The starting design is a 70-residue minibinder that rests two helices against a bacterial DUF3806 domain-containing protein.

Target sequence: MESAEDLVRLAETFASSISDLSGEHLDFSPASLAALDSLVDQWLHLAEVYAGAEALDLSAYALPTAAYAGEVFRRALGGEWYISEAPSAPPHLVLAGRFRLDVVQLVERFYRRASPPSLWDLYQAIERELERQPRPESDVDP

Starting binder sequence: MNSEELRRHYKRLLQLYARLMELKAIIERTGDPRAIAAYERVLAEHYKLFPIVSEGMPEMMRGMYRETLN

Co-folded model of the target and the binder:
Amino acid sequence: MESAEDLVRLAETFASSISDLSGEHLDFSPASLAALDSLVDQWLHLAEVYAGAEALDLSAYALPTAAYAGEVFRRALGGEWYISEAPSAPPHLVLAGRFRLDVVQLVERFYRRASPPSLWDLYQAIERELERQPRPESDVDP
Amino acid sequence: MNSEELRRHYKRLLQLYARLMELKAIIERTGDPRAIAAYERVLAEHYKLFPIVSEGMPEMMRGMYRETLN
Repeated sequence: MESAEDLVRLAETFASSISDLSGEHLDFSPASLAALDSLVDQWLHLAEVYAGAEALDLSAYALPTAAYAGEVFRRALGGEWYISEAPSAPPHLVLAGRFRLDVVQLVERFYRRASPPSLWDLYQAIERELERQPRPESDVDP
Repeated sequence: MNSEELRRHYKRLLQLYARLMELKAIIERTGDPRAIAAYERVLAEHYKLFPIVSEGMPEMMRGMYRETLN
């Protein structure tokens, strides 16, 4: 991932491809995170019938999913992508100039049924936290 | 595999999963040998389709990633 633009392009490709695949509407709205939660649950259940949850190749899914979910957060809550200078290091997201997320790690844990239990619930928790700690004025500039 | 074919297989796989769950419940309640036979047929189709979908989806996603990064 060489730039924030590349990451957003990945999110857009994920959204269109998964929408076409599943019939769900991944439109970058916060509510679409609930749709994504449901899709991941479907994928994990299908894998359980075949060979267990480990049948999904998380290395292929994690970054595209994280790009989409993170871009939803960024658009709704205000923020910036940060791309590490290290070539293989994952990107991270800074919301409202202060709330840092390793979105790839979060998504990997989500797929493994660890924390969070839902990306939609995570969004709501972050939104509440940001409301409790008012954001810097710079987030409102165009 | 093109995206329309992947979509058809994905939706079929969801249908098979729902069928397996229904048949599993019937088998657990009754032991009906007809339900067992149906379960085995549906499971065989699931086993055939799942590798196709599970390879197609990651390849689609790795294709996205390779276009933006290497």

Nothing here comes from an assay: every structure and every effect on binding is computed.

The binder's first helix runs from the target's L21 past W43 to L46 and V49. Its second helix meets the target's L46 and Y50, then passes W43 and Y61 and continues toward F14 and L10. The contact is largely hydrophobic, with some hydrogen bonding and a salt bridge from binder R62 to target D57.

Each candidate is built on the baseline, the best design so far, and compared with it. Substitutions always refer to the binder.

## Candidate 1: Y17L

We begin with Y17L, which is predicted to underperform the baseline by a wide margin. Binder Y17, on the first helix, lies against the target's H45, L46 and V49. With leucine, no reliable binding arrangement emerges. Leucine is hydrophobic too, so the missing ingredient may be the ring's reach and flat face.

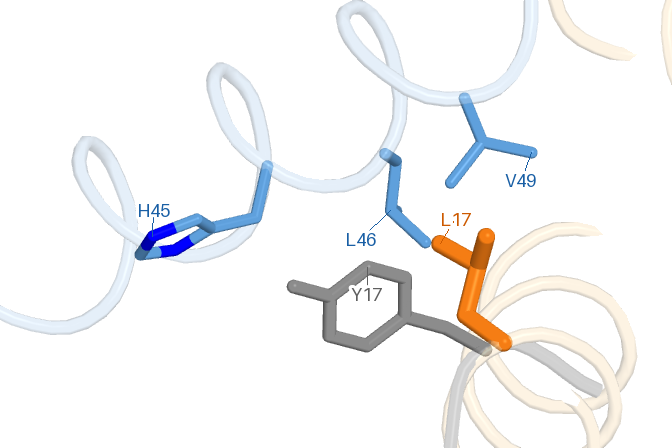
Y17L is overlaid on the baseline pose near target H45, L46 and V49, with the old side chain gray, the new one orange and target residues blue. Dashes in these pictures mark polar contacts in a single prediction; the text follows the consensus of the predictions, so the two can differ.

## Candidate 2: M60K

Introduce M60K and what you get is a steep decline in predicted binding. Binder M60, on the second helix, touches the target's S17, while the lysine variant finds no convincing placement. The side chains are similar in length, but a charge may be costly so near the target's nonpolar F14 and I18.

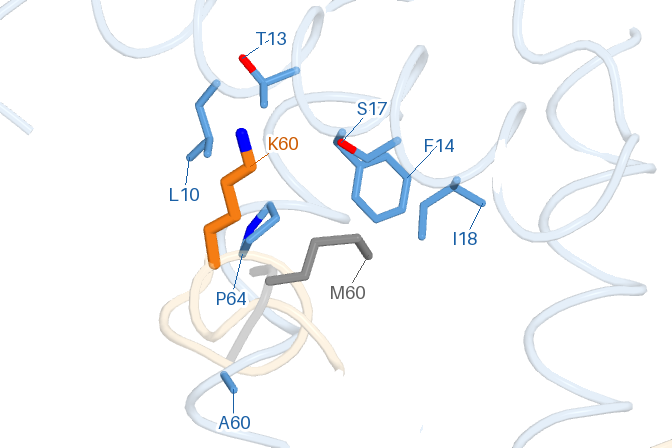
M60K is overlaid on the baseline pose near target F14, S17 and I18.

## Candidate 3: Y10R

I'd call Y10R a heavy loser for predicted binding. Binder Y10 rests on the target's L21, S22 and W43 and hydrogen-bonds to Q42 and W43. With arginine, the complex becomes uncertain. Arginine can donate hydrogen bonds, but its flexible, charged chain is probably a poor stand-in for a ring.

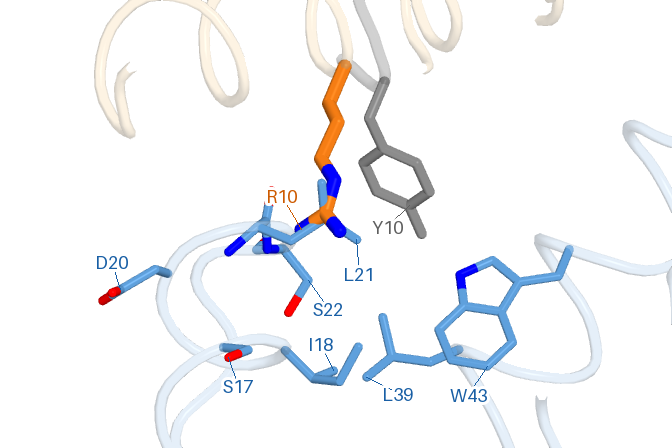
Y10R is overlaid on the baseline pose near target L21, S22 and W43.

## Candidate 4: K11L, F50L, M64P

For this binder, combining K11L, F50L and M64P is predicted to hinder binding severely. Binder K11 only grazes the target's L21 and S22, but F50 covers target L46, A47, Y50 and A55, and M64 meets target L10, T13 and F14. The variant has no dependable pose. A lost ring or a helix-disrupting proline could be responsible, and we can't separate them.

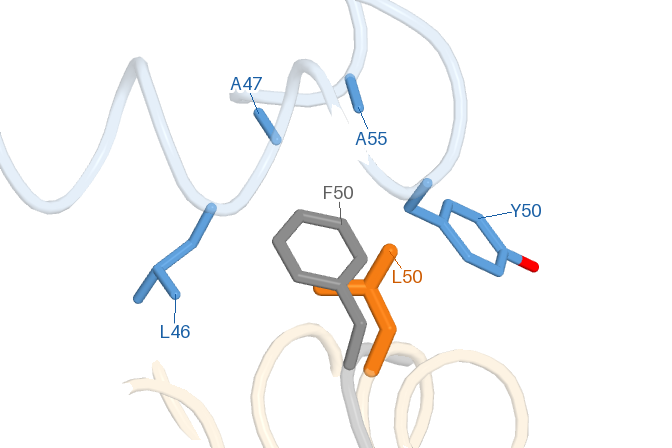
F50L is overlaid on the baseline pose near target L46, A47, Y50 and A55.

## Candidate 5: F50M, L69K

In the variant with F50M and L69K, predicted recognition of the target is about intact. Methionine keeps contact with the target's L46 and Y50 but gives up A47 and A55. Near the binder's end, L69 rests on target M1, whereas lysine just brushes E2. Binder H46 also loses its packing against target L46 and V49. These contacts seem to have some slack, but with no gain, the baseline stays.

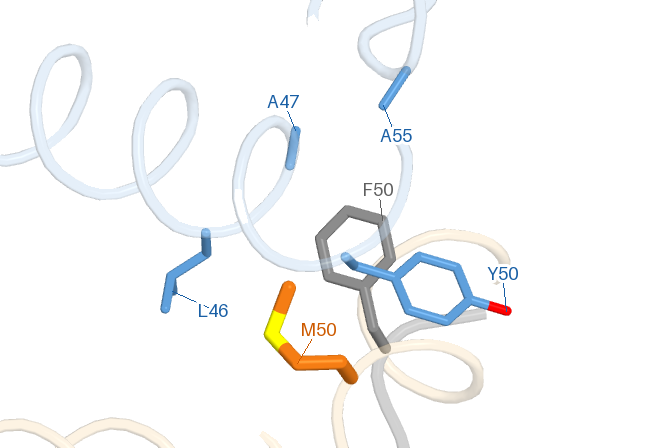
F50M is shown with target L46, A47, Y50 and A55.

## Candidate 6: L14K

Should the binder carry L14K, its affinity for the target is expected to fall. Binder L14 sits against the target's Q42 and L46, and the lysine version can't be placed with confidence. A charged tip presumably suits target L46 less well than a compact hydrocarbon does.

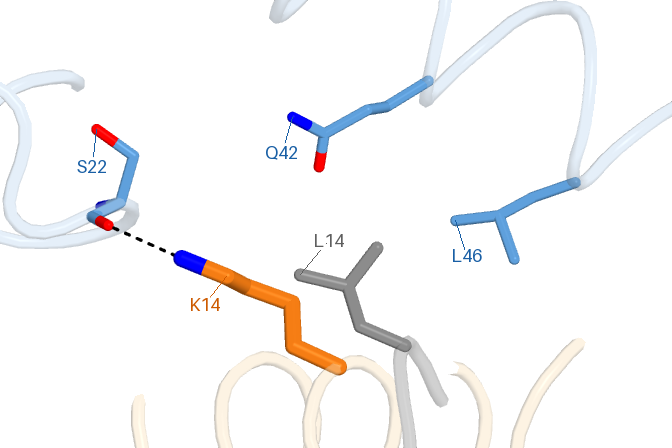
L14K is shown with target S22, Q42 and L46.

## Candidate 7: M60Y

Next comes M60Y, predicted to underperform the baseline badly. In place of methionine's contact with target S17, we get no trustworthy pose. Tyrosine is uncharged, so charge can't explain both results at this position. The site may favor a slim, nonpolar chain, though that modest contact hardly accounts for such sensitivity.

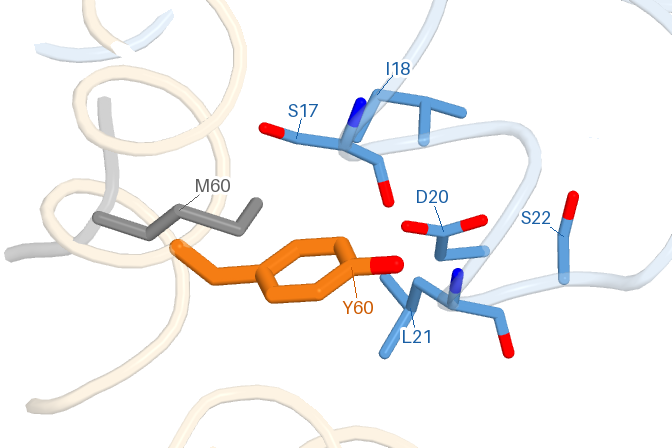
M60Y is overlaid on the baseline pose near target S17, I18 and L21.

## Candidate 8: L14K, Y47E, R62L

Introduce L14K, Y47E and R62L together and you get a decline in predicted binding. Binder K14 leaves the target's L46 and only skims S22 and Q42, while binder Y10 loses its hydrogen bond to Q42. Binder E47 keeps the tyrosine's contact with target Y50 and adds a backbone hydrogen bond to it. Binder L62 still touches target A60 but cannot form the salt bridge to D57. Since L14K is unfavorable alone, we can't assume the others add harm.

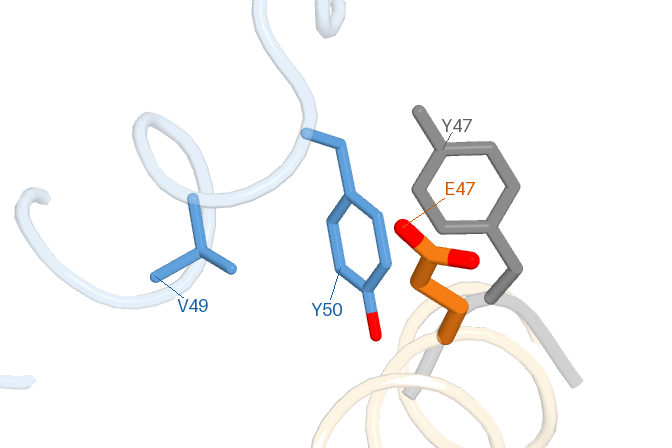
Y47E is shown with target V49 and Y50.

## Candidate 9: Y10M

I'd call Y10M a loser for binding the target, by a large predicted margin. The tyrosine's fit against target L21, S22 and W43 gives way to an unresolved pose. Methionine offers neither ring nor hydroxyl, which suggests that hydrophobicity alone is not enough.

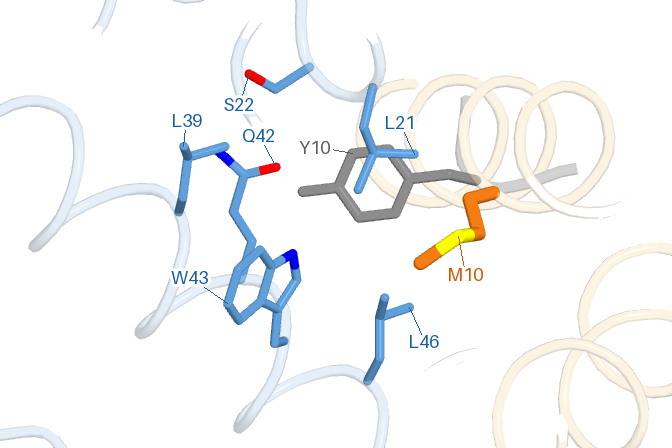
Y10M is shown with target L21, Q42 and W43.

## Candidate 10: Y10Q

For this binder, Y10Q greatly hinders predicted binding. Glutamine could in principle replace tyrosine's hydrogen bonds to target Q42 and W43, yet no credible complex appears. Taken with arginine and methionine, this suggests the site wants a ring and a polar tip together.

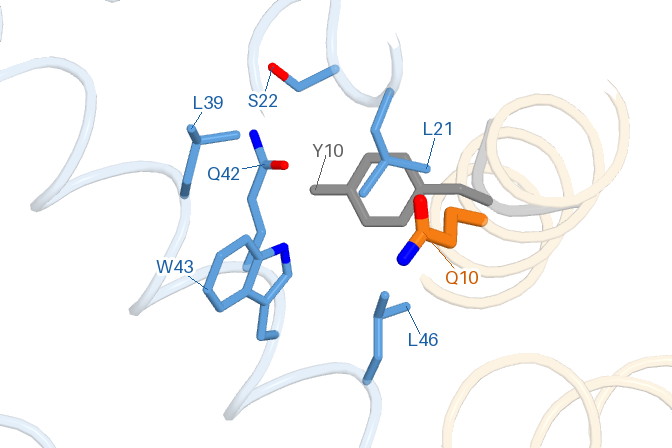
Y10Q is overlaid on the baseline pose near target L21, Q42 and W43.

## Candidate 11: M61Q

In the M61Q variant, modelled recognition of the target is far poorer. Binder M61 nestles among the target's F14, W43, A60 and Y61, and with glutamine the placement becomes unreliable. The two are similar in size, so the likely cost is burying a polar amide among aromatic rings.

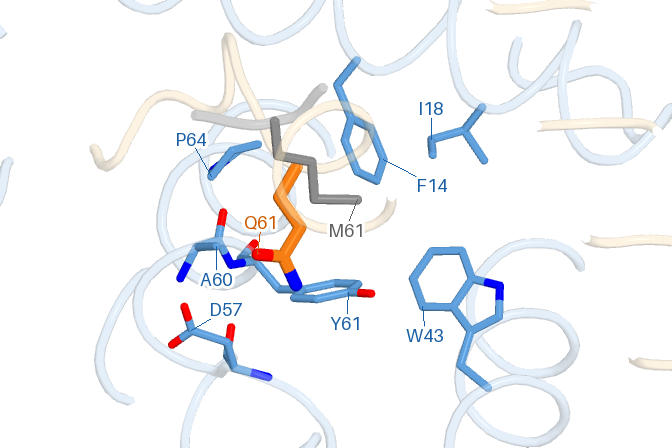
M61Q is overlaid on the baseline pose near target F14, W43, A60 and Y61.

## Candidate 12: Y10W, L43Y, L69A

Should the binder carry Y10W, L43Y and L69A, its predicted affinity will fall sharply. These change the tyrosine beside target W43, a leucine that grazes target V49, and the leucine on target M1. No firm pose results. Tryptophan is bulkier and lacks the hydroxyl, so I suspect position 10, but this set doesn't isolate it.

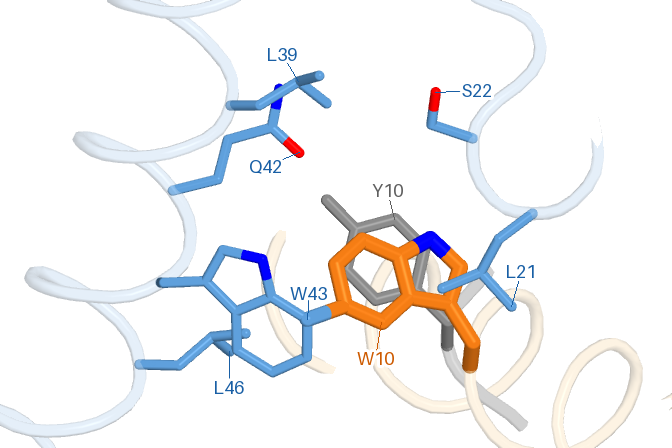
Y10W is shown with target L21, Q42 and W43.

## Candidate 13: L6M, L13F, F50L

The set L6M, L13F and F50L is predicted to fall far short of the baseline. Binder L6 touches the target's L21, while L13 and F50 both press on target L46. All the replacements are hydrophobic, yet the pose is uncertain, so shape may be the problem. Both sets containing F50L fare poorly, but neither tests it alone.

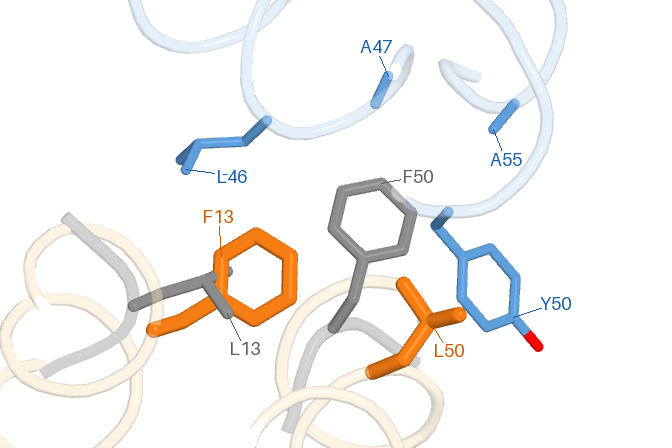
F50L and L13F are overlaid on the baseline pose near target L46, A47 and Y50.

## Candidate 14: H46F, M61L

Introduce H46F and M61L and what you get is an improvement in predicted binding. Binder F46 gives up histidine's hydrogen bond to the target's L46 backbone, but keeps contact with L46 and V49 and reaches target Y50. A nonpolar ring plausibly suits that patch. Binder L61 trades methionine's aromatic neighbors for target P64.

Elsewhere, binder F50 and S54 gain contact with target W43, binder Y10 loses its hydrogen bond to it, and binder M64 leaves target F14. Neither substitution can take sole credit, and both enter the baseline.

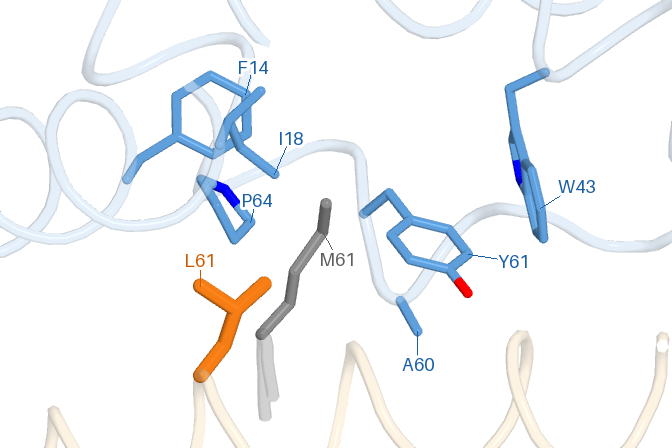
M61L is shown with target F14, W43, Y61 and P64.

## Candidate 15: L14D, Y17F, L69S

I'd call L14D with Y17F and L69S a heavy loser in the prediction. Binder L14 and Y17 both lie on the target's L46, while L69 now has no steady partner. The variant never settles convincingly. Aspartate beside that leucine is a plausible cause, echoing L14K, but the loss of Y17's hydroxyl may also matter.

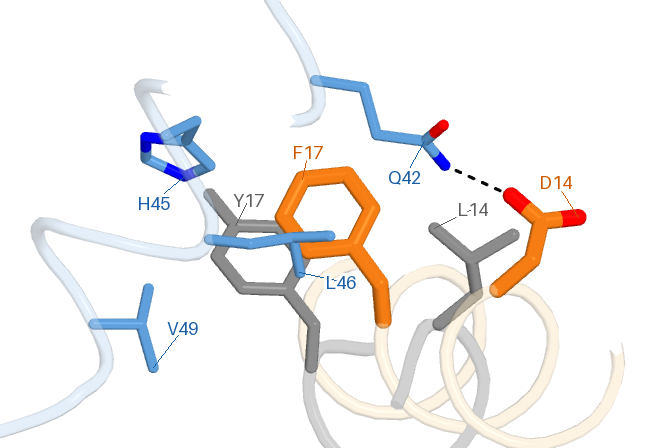
Y17F and L14D are shown with target Q42, H45, L46 and V49.

## Candidate 16: T68I

For this binder, T68I is predicted to help binding greatly. Binder T68 has no consistent contact in the baseline, whereas isoleucine meets the target's A51 in a shifted pose. Binder R7 moves from target L21 to S22 and hydrogen-bonds to the S19 backbone. Binder Y10 gains target S22, and binder F50 leaves target W43 and A47.

Swapping a hydroxyl for hydrocarbon may give the helix end a better grip, though the A51 contact alone hardly explains the gain. T68I joins the baseline.

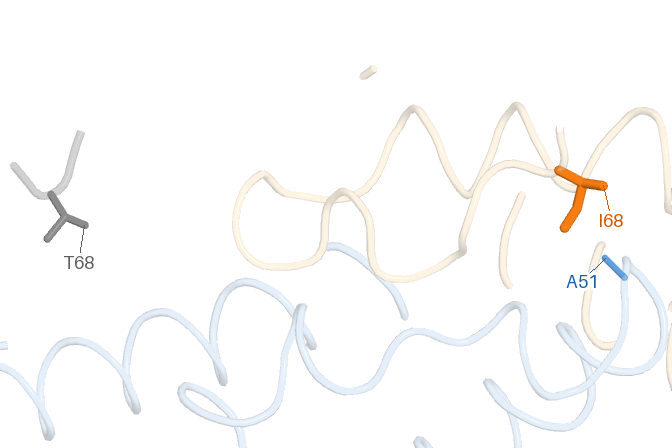
T68I is shown beside target A51, with the old binder overlaid on the new pose.

## Candidate 17: F50I, I68M

In the variant with F50I and I68M, predicted recognition is much poorer. Binder F50 lies on the target's L46 and Y50, and I68 on target A51. After the change, no pose is well supported. Isoleucine may lack the reach needed at 50, or methionine may be too flexible at 68; the pair leaves that open.

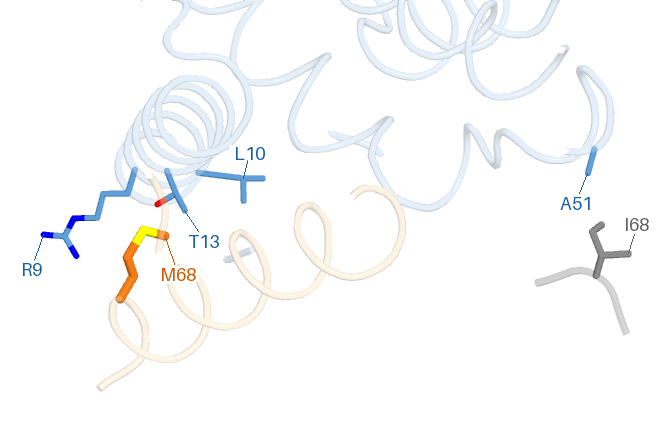
I68M is overlaid on the baseline pose near target R9, L10, T13 and A51.

## Candidate 18: Y47L, M60T

Should the binder carry Y47L and M60T, its affinity is expected to drop steeply. Binder L47 still touches the target's Y50 but loses tyrosine's hydrogen bond to the V49 backbone. Binder M60 now spans target L10, T13, F14 and P64, whereas threonine scarcely reaches T13. The pose shifts, and binder R7 releases target S19 and S22. New contacts from binder F50, P51 and M64 apparently don't compensate. Either substitution could be responsible.

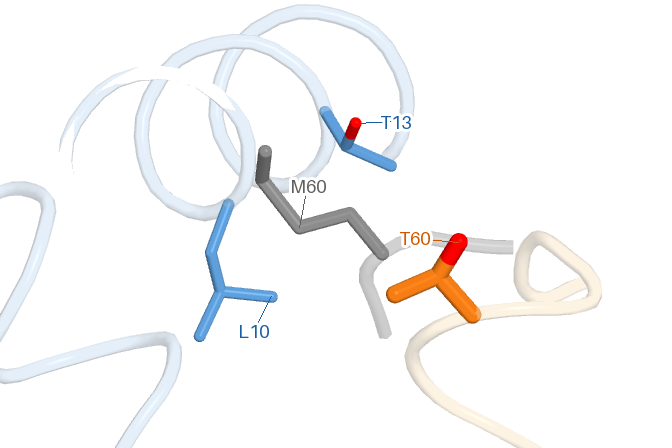
M60T is shown with target L10 and T13, with the old binder overlaid on the new pose.

## Candidate 19: F50Y, P58E, Y65V

The set F50Y, P58E and Y65V is predicted to outperform the baseline. The pose shifts, and binder Y50 adds the target's A47 to its contacts with target L46 and Y50. Binder V65 sits on target L10 and P64, where a small hydrophobe plausibly fits. It gives up tyrosine's contacts with target W43, A47 and L56, including a hydrogen bond to the W43 backbone.

Binder position 58 moves from target S17 to A60, putting glutamate near the like-charged D57, which should be unfavorable, though removing proline may help the helix. Binder R7 returns to target L21, and binder M57 gains target W43. The credit belongs to the set, and all three are kept.

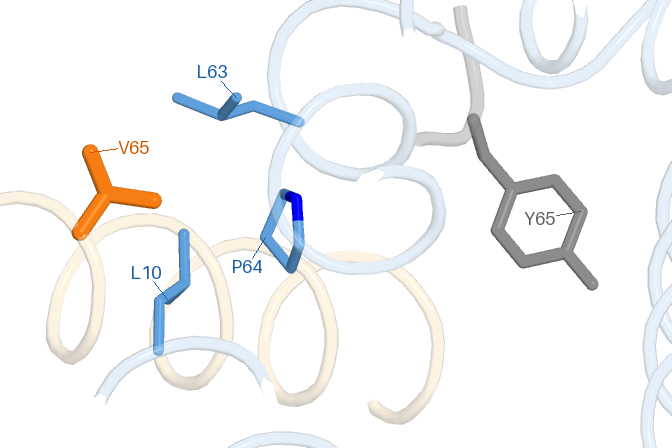
Y65V is shown with target L10, L63 and P64, with the old binder overlaid on the new pose.

## What this target wants

The best design overall carries H46F, F50Y, P58E, M61L, Y65V and T68I. It is predicted to bind far better than the start, with a confidently modelled interface.

Final binder sequence: MNSEELRRHYKRLLQLYARLMELKAIIERTGDPRAIAAYERVLAEFYKLYPIVSEGMEEMLRGMVREILN

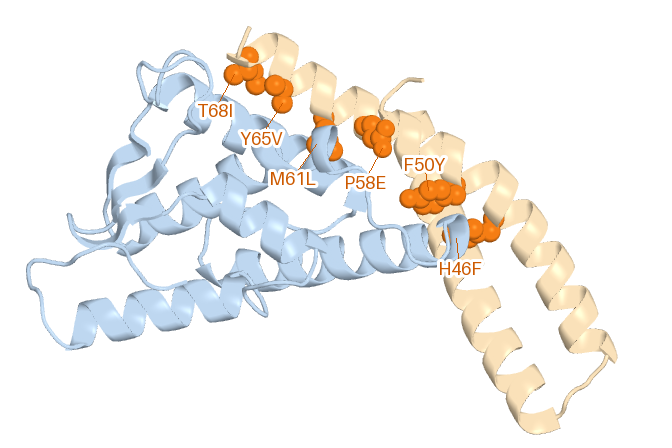
The whole final complex shows the target in pale blue and the binder in pale orange, with side chains that differ from the start as orange spheres.

On the binder's first helix, the predictions favor tyrosine at 10, resting on target L21 and hydrogen-bonding to target W43. They also favor leucine at 14 and tyrosine at 17, both against target L46.

On the second helix, the best design sets aromatic rings at 46, 47 and 50 against the target's Y50, although methionine is tolerated at 50 in one pairing. Binder M57 meets target W43 and Y61, and binder R62 forms a salt bridge with target D57. Nonpolar side chains at 61, 64 and 65 cover the target's L10, F14 and P64. Isoleucine at 68, the only gain traced to a single substitution, ends up against target D6, R9, L10 and T13.

The predictions argue against replacing binder Y10, shrinking Y17 to leucine, putting a charge at 14, or putting a polar amide at 61. They also favor keeping methionine at 60, even though it isn't among the final contacts. Overall, they favor closely fitted rings and hydrophobic side chains along both helices, with shape mattering as well as hydrophobicity.